A binder for this CAP-Gly domain-containing protein from Micromonosporaceae faces a chemically mixed surface, where strands and loops set aromatic and aliphatic side chains beside charges and exposed backbone. It has to cover the greasy parts while compensating the polar groups for the water they lose.

The target sequence is: MDRDDADRYPYRDRDLERVRPSELRVGDLVAHAGPAGSRMYCGDPVTFVAWAGFDPTWNCDTYRVEYRARWGEGYFVNPDRMHVYRVKTASEA

The starting design, a helical minibinder of 94 residues, is: PSLVEKVIKAMEEAIKENGLENDEKAQEILFIFKYYKDSMEDALGEMPGISDEKKIEMIFAFLGRQLESNGADEDTFELLDELKEKVKERVAAQ

Co-folded model of the target and the binder:
């Protein structure tokens, strides 16, 4: 992997914060990992967040989060206890 | 070590024993697992009264959910199931 990987995956661990799926808002950059072991991340803009039902196994609500990635649109449905990573905003720096 | 840490290590060992260190499917599963490691530790730690065996099932069900969202092929799901059984054996032997 090369310079194109660094351009595509510009974020590092220190640029990320853990958030609950329910805390995500449209326009937030949800972090996705690049090459295995690199600890480099891209930020994919969130396009949709909605409640997706209560999960009695995890004893919390679930949320469907849709995002736009370089390869196309993606999504996940997570129990709210299952934190994800968001790229920190400039106001947090 | 936490149960999640034991499961990740058991999975890494199972992958190594089967010569899968460079297998793309195995690496995808490990990648997702390590991405969610801290979240799993926190979430499962808040759920007392659930057996380790049940927690392992919940871990692998969640990994399957993520693979589904990523469009993983059937071979990847088959590998996930095989790894689940191998991990259960390794953790039970401890």
């Amino acid at each position: 992997m090369d310079r194109d990987d660094a351009d595509r995956y510009p974020y590092r661990d220190r640029d990320l914060e853990r958030v609950r799926p329910s805390e995500l808002r449209v326009g937030d950059l949800v972090a996705h990992a690049g090459p295995a072991g690199s600890r480099m991340y891209c930020g994919d803009p969130v396009t949709f967040v909605a409640w997706a039902g209560f999960d009695p196994t995890w004893n919390c609500d679930t949320y469907r989060v849709e995002y736009r990635a370089r390869w196309g649109e993606g999504y996940f449905v997570n129990p709210d206890r299952m934190h994800v990573y968001r790229v920190k905003t400039a106001s947090e720096a | 070590p936490s149960l999640v840490e034991k499961v990740i290590k058991a999975m890494e060992e199972a992958i190594k024993e089967n010569g899968l260190e460079n297998d793309e499917k195995a690496q995808e599963i490990l990648f997702i697992f390590k991405y969610y490691k801290d979240s799993m530790e926190d979430a499962l730690g808040e759920m007392p009264g659930i057996s380790d065996e049940k927690k392992i099932e919940m871990i692998f069900a969640f990994l399957g959910r993520q693979l589904e969202s990523n469009g993983a092929d059937e071979d990847t799901f088959e590998l996930l199931d095989e790894l689940k059984e191998k991990v259960k054996e390794r953790v039970a032997a401890q």

All structures and binding outcomes here are computed predictions, not measurements. Each trial makes substitutions in the best design so far, called the baseline.

## Trial 1: Along helix 2

Is binding diminished in the Y35W/S39N/M40R/E46A variant? Yes, predicted binding is greatly diminished. In the baseline, binder Tyr35 and Ser39 hydrogen-bond to the target backbone, Met40 rests on target Met82, and Glu46 pairs with target Arg81. The variant cannot be placed reliably, and no single substitution can be blamed.

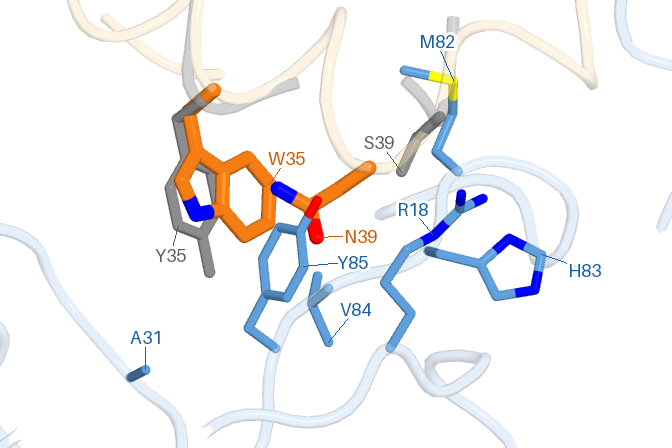
Y35W and S39N overlaid on the earlier pose near target Ala31, His83 and Tyr85, with old side chains gray, new ones orange and target residues blue. Only one of the repeated predictions is pictured each time, with dashes for its possible hydrogen bonds; the text goes by what most predictions agree on, which may be fewer bonds.

## Trial 2: Leucine at 69

Is S69L an upgrade? No, it is a large predicted downgrade. Ser69, on binder helix 3, lies against target Tyr75. Leucine also reaches target Val77, but the binder shifts, and its Tyr35, Tyr36 and Ser39 lose their hydrogen bonds to the target. The extra bulk seems to unseat it.

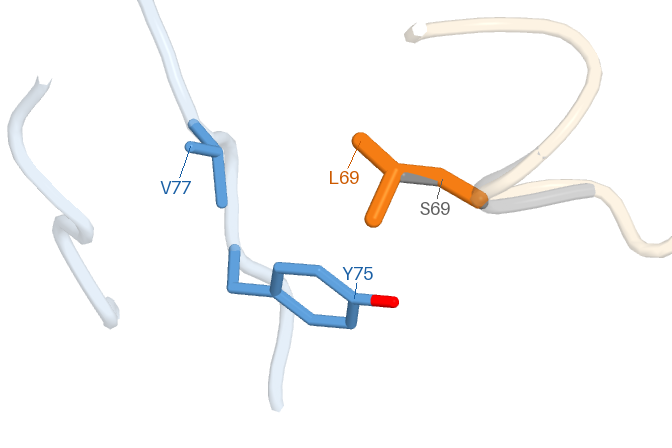
S69L beside target Tyr75 and Val77, with the old binder overlaid on the new pose.

## Trial 3: Positions 31 and 68

Is it fair to say that F31H/E68K outperforms the baseline? Yes, it is predicted to, and it becomes the new baseline. On helix 2, Phe31 touches target Ala33 and Ala36, while the more polar histidine keeps only Ala33. On helix 3, Lys68 grazes target Tyr75, where glutamate had no lasting contact. These small differences do not explain the gain.

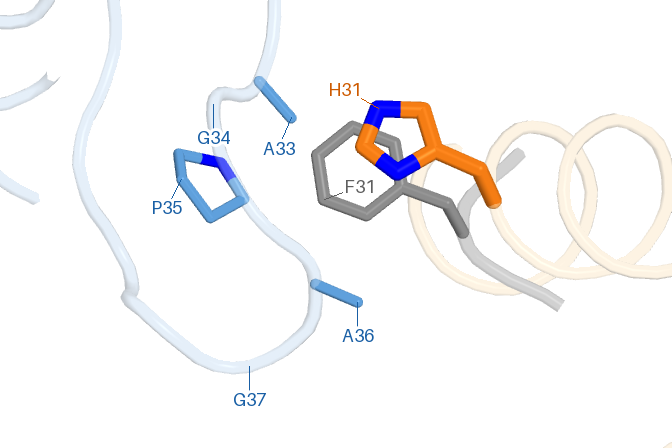
F31H beside target Ala33, Gly34 and Ala36.

## Trial 4: Histidine at 61

Does A61H outperform the baseline? No, their modelled binding is alike, so alanine stays. Ala61 on helix 3 has no stable target partner, whereas histidine reaches target Thr57. Binder Met58 and Phe62 gain contacts with target Trp58, but binder Ala43 leaves that ring and Tyr35 leaves target Tyr85. Gains and losses may cancel.

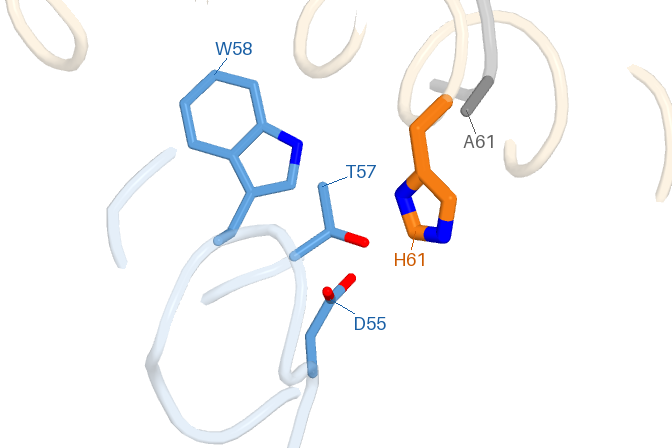
A61H near target Asp55, Thr57 and Trp58.

## Trial 5: Phenylalanine at 35

Does Y35F push affinity up or down? Up, by prediction, and it is carried forward. Removing the hydroxyl costs a hydrogen bond to the backbone of target Ala31. The ring keeps target Ala33 and trades Tyr85 for Tyr41, while binder Met58 and Phe62 gain contacts with target Trp58. With no hydroxyl to accommodate, the ring may settle more comfortably into this largely nonpolar patch.

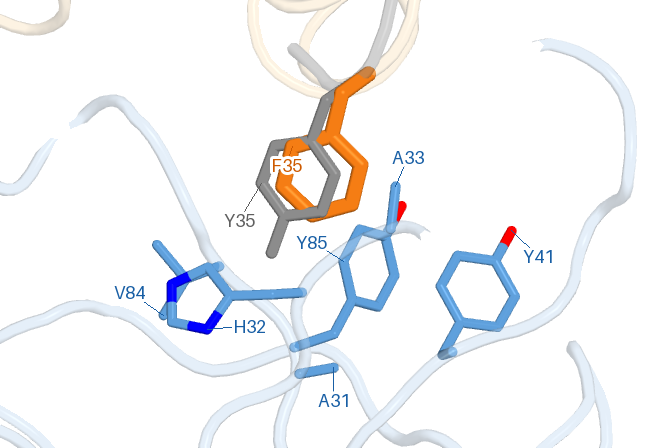
Y35F among target Ala31, Ala33, Tyr41 and Tyr85.

## Trial 6: Leucine at 86

Is binding diminished in the K86L variant? No, predicted binding is about the same, and the baseline stands. Neither lysine nor leucine at this helix 4 position engages the target steadily, which probably explains why losing the charge matters so little.

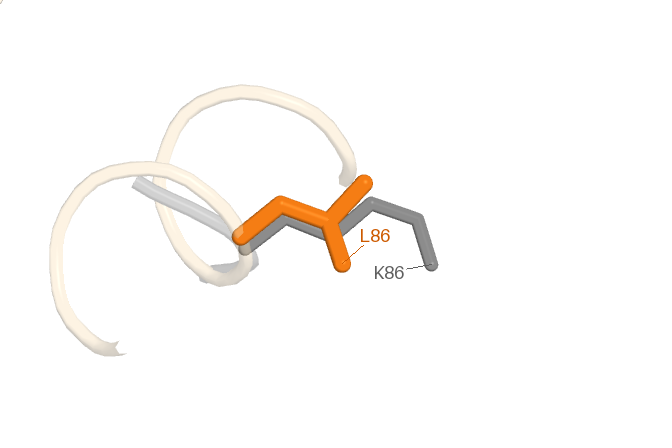
K86L, with no target residue close enough to show.

## Trial 7: Two helices and a loop

Is K34R/D42H/I50P/T76S an upgrade? Yes, a predicted upgrade, and all four join the baseline. Asp42 on helix 2 gives up its salt bridge with target Arg18, and histidine only brushes target Arg18 and His83. The other three positions have no persistent target contact before or after.

Elsewhere, binder Phe35 gains packing and Ser39 a hydrogen bond with target Tyr85, while binder Arg65 bonds to the backbone of target Val77. The benefit may be indirect, and it cannot be assigned to any one substitution.

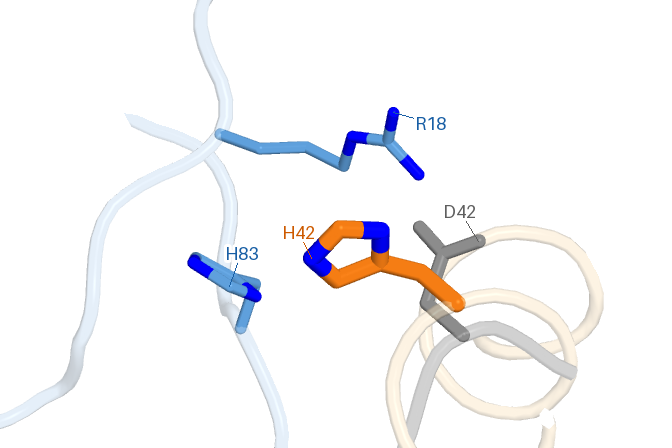
D42H beside target Arg18 and His83.

## Trial 8: Hydrophobic replacements

Is it fair to say that D38W/F62M/Q66L/S69L outperforms the baseline? No, it is predicted to fall far short, with no dependable binding arrangement. Binder Asp38 only skims the target, but Phe62 nestles among target Trp58, Asn78, Pro79 and Met82, and Gln66 hydrogen-bonds to that asparagine. The set removes both the ring and the amide, and it includes S69L, already harmful alone.

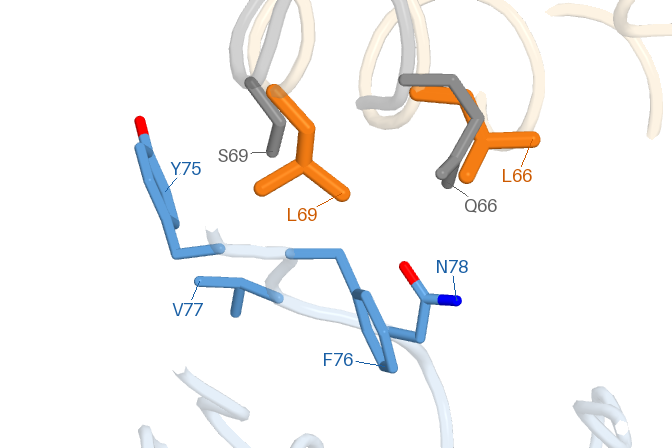
S69L and Q66L overlaid on the earlier pose near target Tyr75, Val77 and Asn78.

## Trial 9: Arginine at 36

Does Y36R outperform the baseline? No, its computed binding is far weaker. Tyr36 on helix 2 lies against target Met82, whereas arginine meets target Phe76 in a shifted complex. Binder His31 also loses its hold on target Gly34 and Ala36. A charged group is probably a poor replacement for an aromatic ring beside methionine.

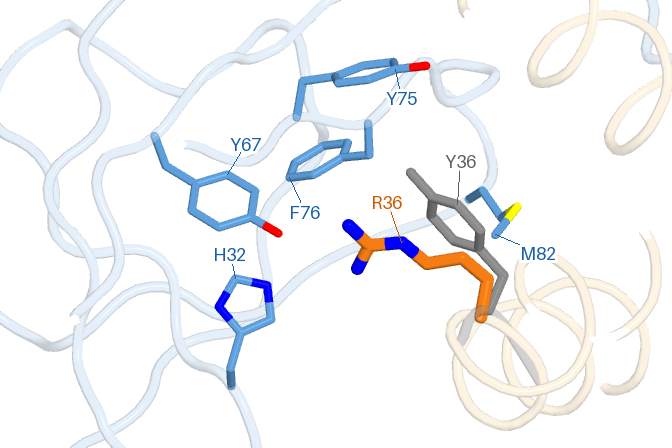
Y36R near target Phe76 and Met82, with the old binder overlaid on the new pose.

## Trial 10: Lysine at 44

Which way does L44K push affinity? Sharply down, in the prediction. Leu44 on helix 2 presses against target Trp58, and the lysine variant finds no convincing placement. Leucine's branched hydrocarbon suits an indole ring, and partly burying a charge there is likely to be costly.

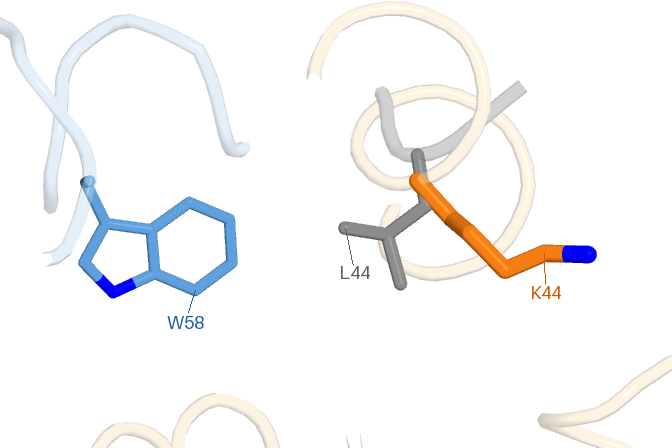
L44K beside target Trp58.

## Trial 11: Position 44 and helix 3

Is binding diminished in the L44F/K54E/F62N/R65M variant? Yes, modelled binding drops steeply. Binder Phe44 still meets target Trp58, but Glu54 loses lysine's light touch on target Thr57. Asn62 retains only target Met82 from phenylalanine's broad footprint. Met65 finds target Phe76 but forfeits arginine's salt bridge to target Asp55 and its bond to Val77. The binder shifts, and any of these losses could contribute.

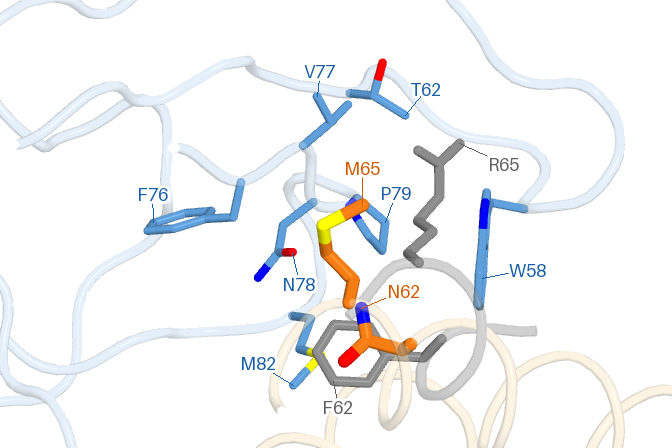
R65M and F62N near target Trp58, Phe76, Val77 and Met82.

## Trial 12: Positions 43 and 66

Is A43P/Q66F an upgrade? No, it is a severe predicted downgrade, and the bound position becomes uncertain. Binder Ala43 tucks against target Trp58 and Arg81, and proline may distort helix 2 there. Phenylalanine cannot reproduce the hydrogen bond from Gln66 to target Asn78. Either change could be responsible.

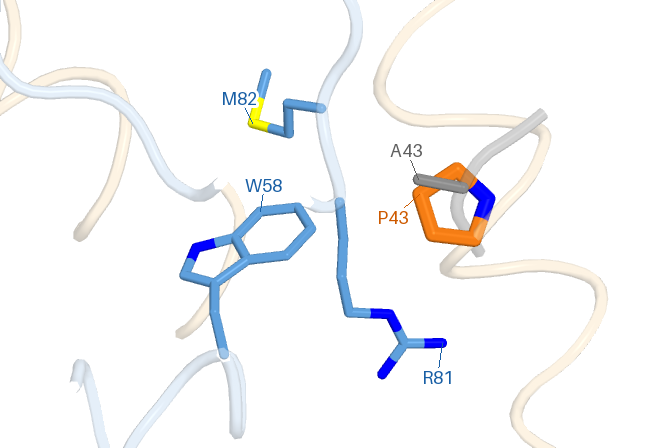
A43P near target Trp58, Arg81 and Met82.

## Trial 13: Positions 31 and 69

Can we say that H31F/S69E outperforms the baseline? No, it is expected to bind much less well. Binder His31 bonds to the backbone of target Gly34 and touches Ala36, while the restored phenylalanine holds neither. Glu69 exchanges serine's contact with target Tyr75 for Val77 and a salt bridge to Arg64. The binder moves, however, and its Phe35 loses target Ala33, Tyr41 and Tyr85, apparently more than the new charge pair repays.

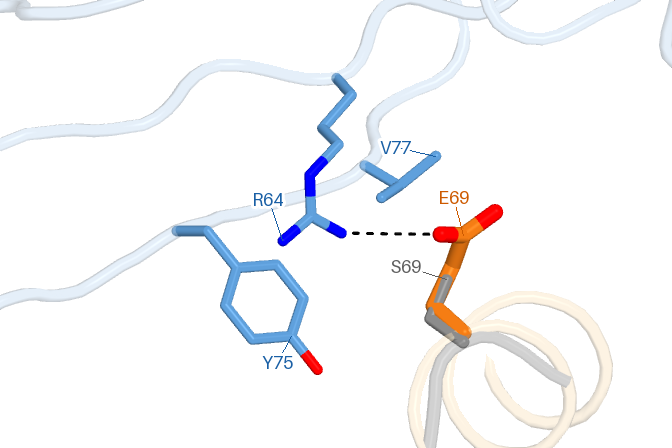
S69E near target Arg64, Tyr75 and Val77, with the old binder overlaid on the new pose.

## Trial 14: Tryptophan at 69

Does S69W outperform the baseline? No, it is predicted to underperform by a wide margin. Tryptophan spreads across target Tyr75, Phe76 and Val77, where serine meets only Tyr75. Yet binder Ser39 and Met58 lose hydrogen bonds to target Tyr85 and Trp58, respectively. As with leucine, more local contact seems to come at the expense of the wider fit.

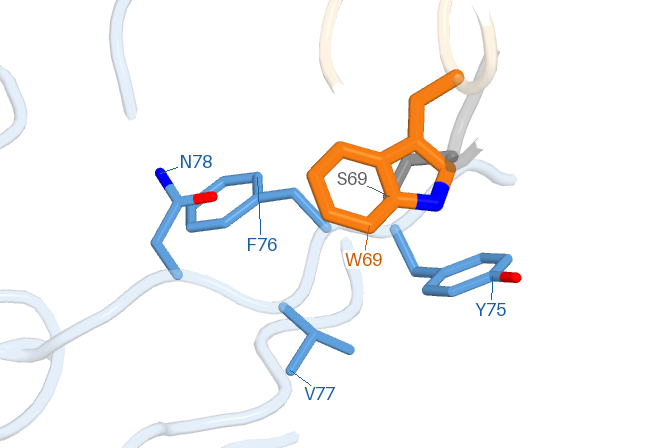
S69W against target Tyr75, Phe76 and Val77.

## Trial 15: The loop and helix 3

Does M47F/M58K/R65K/K68G move affinity up or down? Far down, as modelled. In the binder's loop, Phe47 adds target Trp58 to methionine's contact with Arg81, and on helix 3, Lys58 keeps target Thr57 and Trp58. Gly68 gives up a faint touch on target Tyr75. Lys65, though still positive, loses arginine's links to target Asp55 and Val77. The guanidinium group may matter, but this combination cannot isolate it.

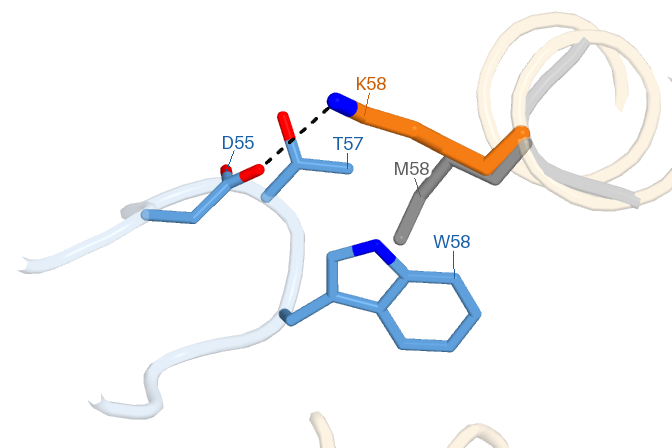
M58K near target Asp55, Thr57 and Trp58, with the old binder overlaid on the new pose.

## Trial 16: Positions 35 and 69

Is binding diminished in the F35V/S69D variant? Yes, the predicted loss is large. Binder Phe35 contacts target His32, Ala33, Tyr41 and Tyr85, and the shorter valine holds none of them. Asp69 stays on target Tyr75 and adds a backbone hydrogen bond. The missing ring is a plausible cause, although aspartate may share the blame.

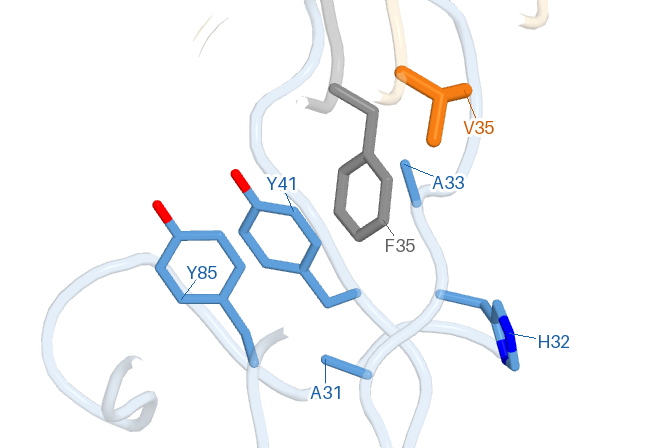
F35V among target His32, Ala33, Tyr41 and Tyr85.

## Trial 17: Lysine at 58

Is M58K alone an upgrade? No, it is a major computed downgrade. Like methionine, lysine lies along target Thr57 and Trp58, and it adds a salt bridge to target Asp55. But the backbone hydrogen bond to Trp58 disappears, the binder is displaced, and its Tyr36 leaves target Met82. An uncharged chain appears to seat it better.

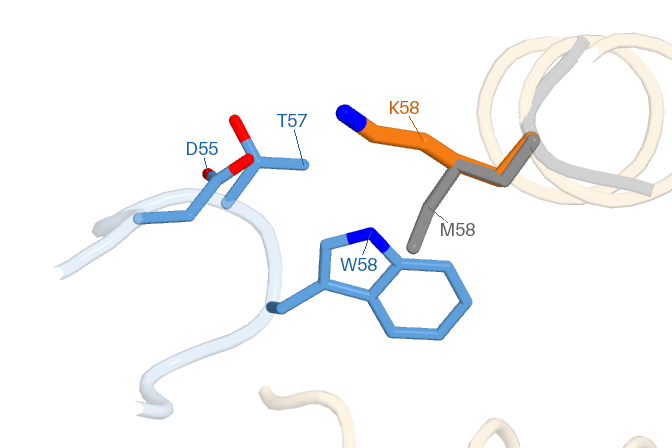
M58K beside target Asp55, Thr57 and Trp58, with the old binder superimposed on the new pose.

## Trial 18: Positions 47 and 66

Is it fair to say that M47Y/Q66N outperforms the baseline? No, predicted binding is weaker. Binder Tyr47 loses methionine's contact with target Arg81, while the shorter Asn66 preserves the hydrogen bond to target Asn78. Lost packing in the loop may explain the decline, but neither substitution is tested alone.

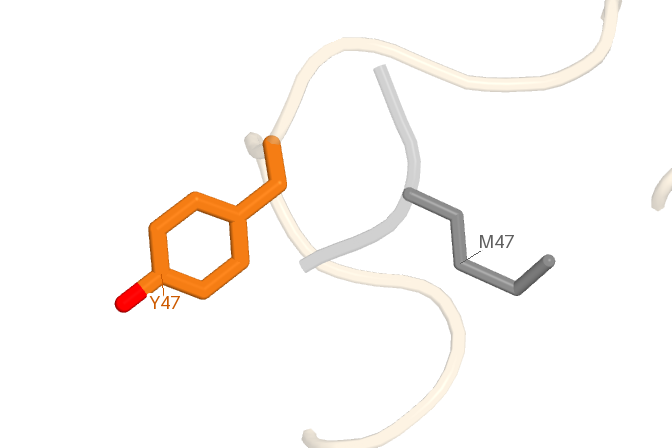
M47Y, with the old binder overlaid on the new pose and no target residue close enough to show.

## What this target wants

The best design comes from trial 7 and carries F31H/K34R/Y35F/D42H/I50P/E68K/T76S. It is predicted to bind far better than the start, through a confidently modelled interface.

Its sequence is: PSLVEKVIKAMEEAIKENGLENDEKAQEILHIFRFYKDSMEHALGEMPGPSDEKKIEMIFAFLGRQLKSNGADEDSFELLDELKEKVKERVAAQ

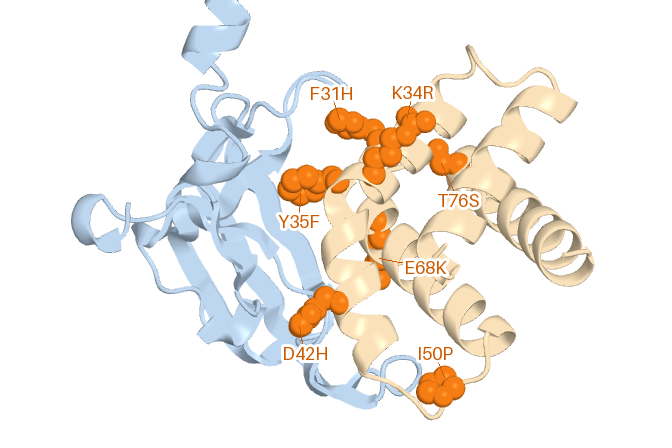
The final complex, with the target pale blue, the binder pale orange and side chains that differ from the start as orange spheres.

The predictions favor a nonpolar center built from helices 2 and 3. Binder Ala43, Leu44, Met58 and Phe62 gather around target Trp58, while binder Tyr36, Met40 and Phe62 cover target Met82. Nearby, the binder's Met47 leans on target Arg81. At binder position 35, phenylalanine is preferred to tyrosine against target Ala33 and Tyr41.

Around that center, the favored design supplies polar partners: His31 for the backbone of target Gly34, Ser39 for target His83 and Tyr85, Arg65 for target Asp55 and Val77, and Gln66 for target Asn78. These positions change only in combinations, so their individual worth is less certain.

The clearest things to avoid are positive charges at binder positions 36, 44 and 58, and bulk in place of the small Ser69. In these models, a new salt bridge or a larger patch of contact does not pay when it loosens the rest of the interface.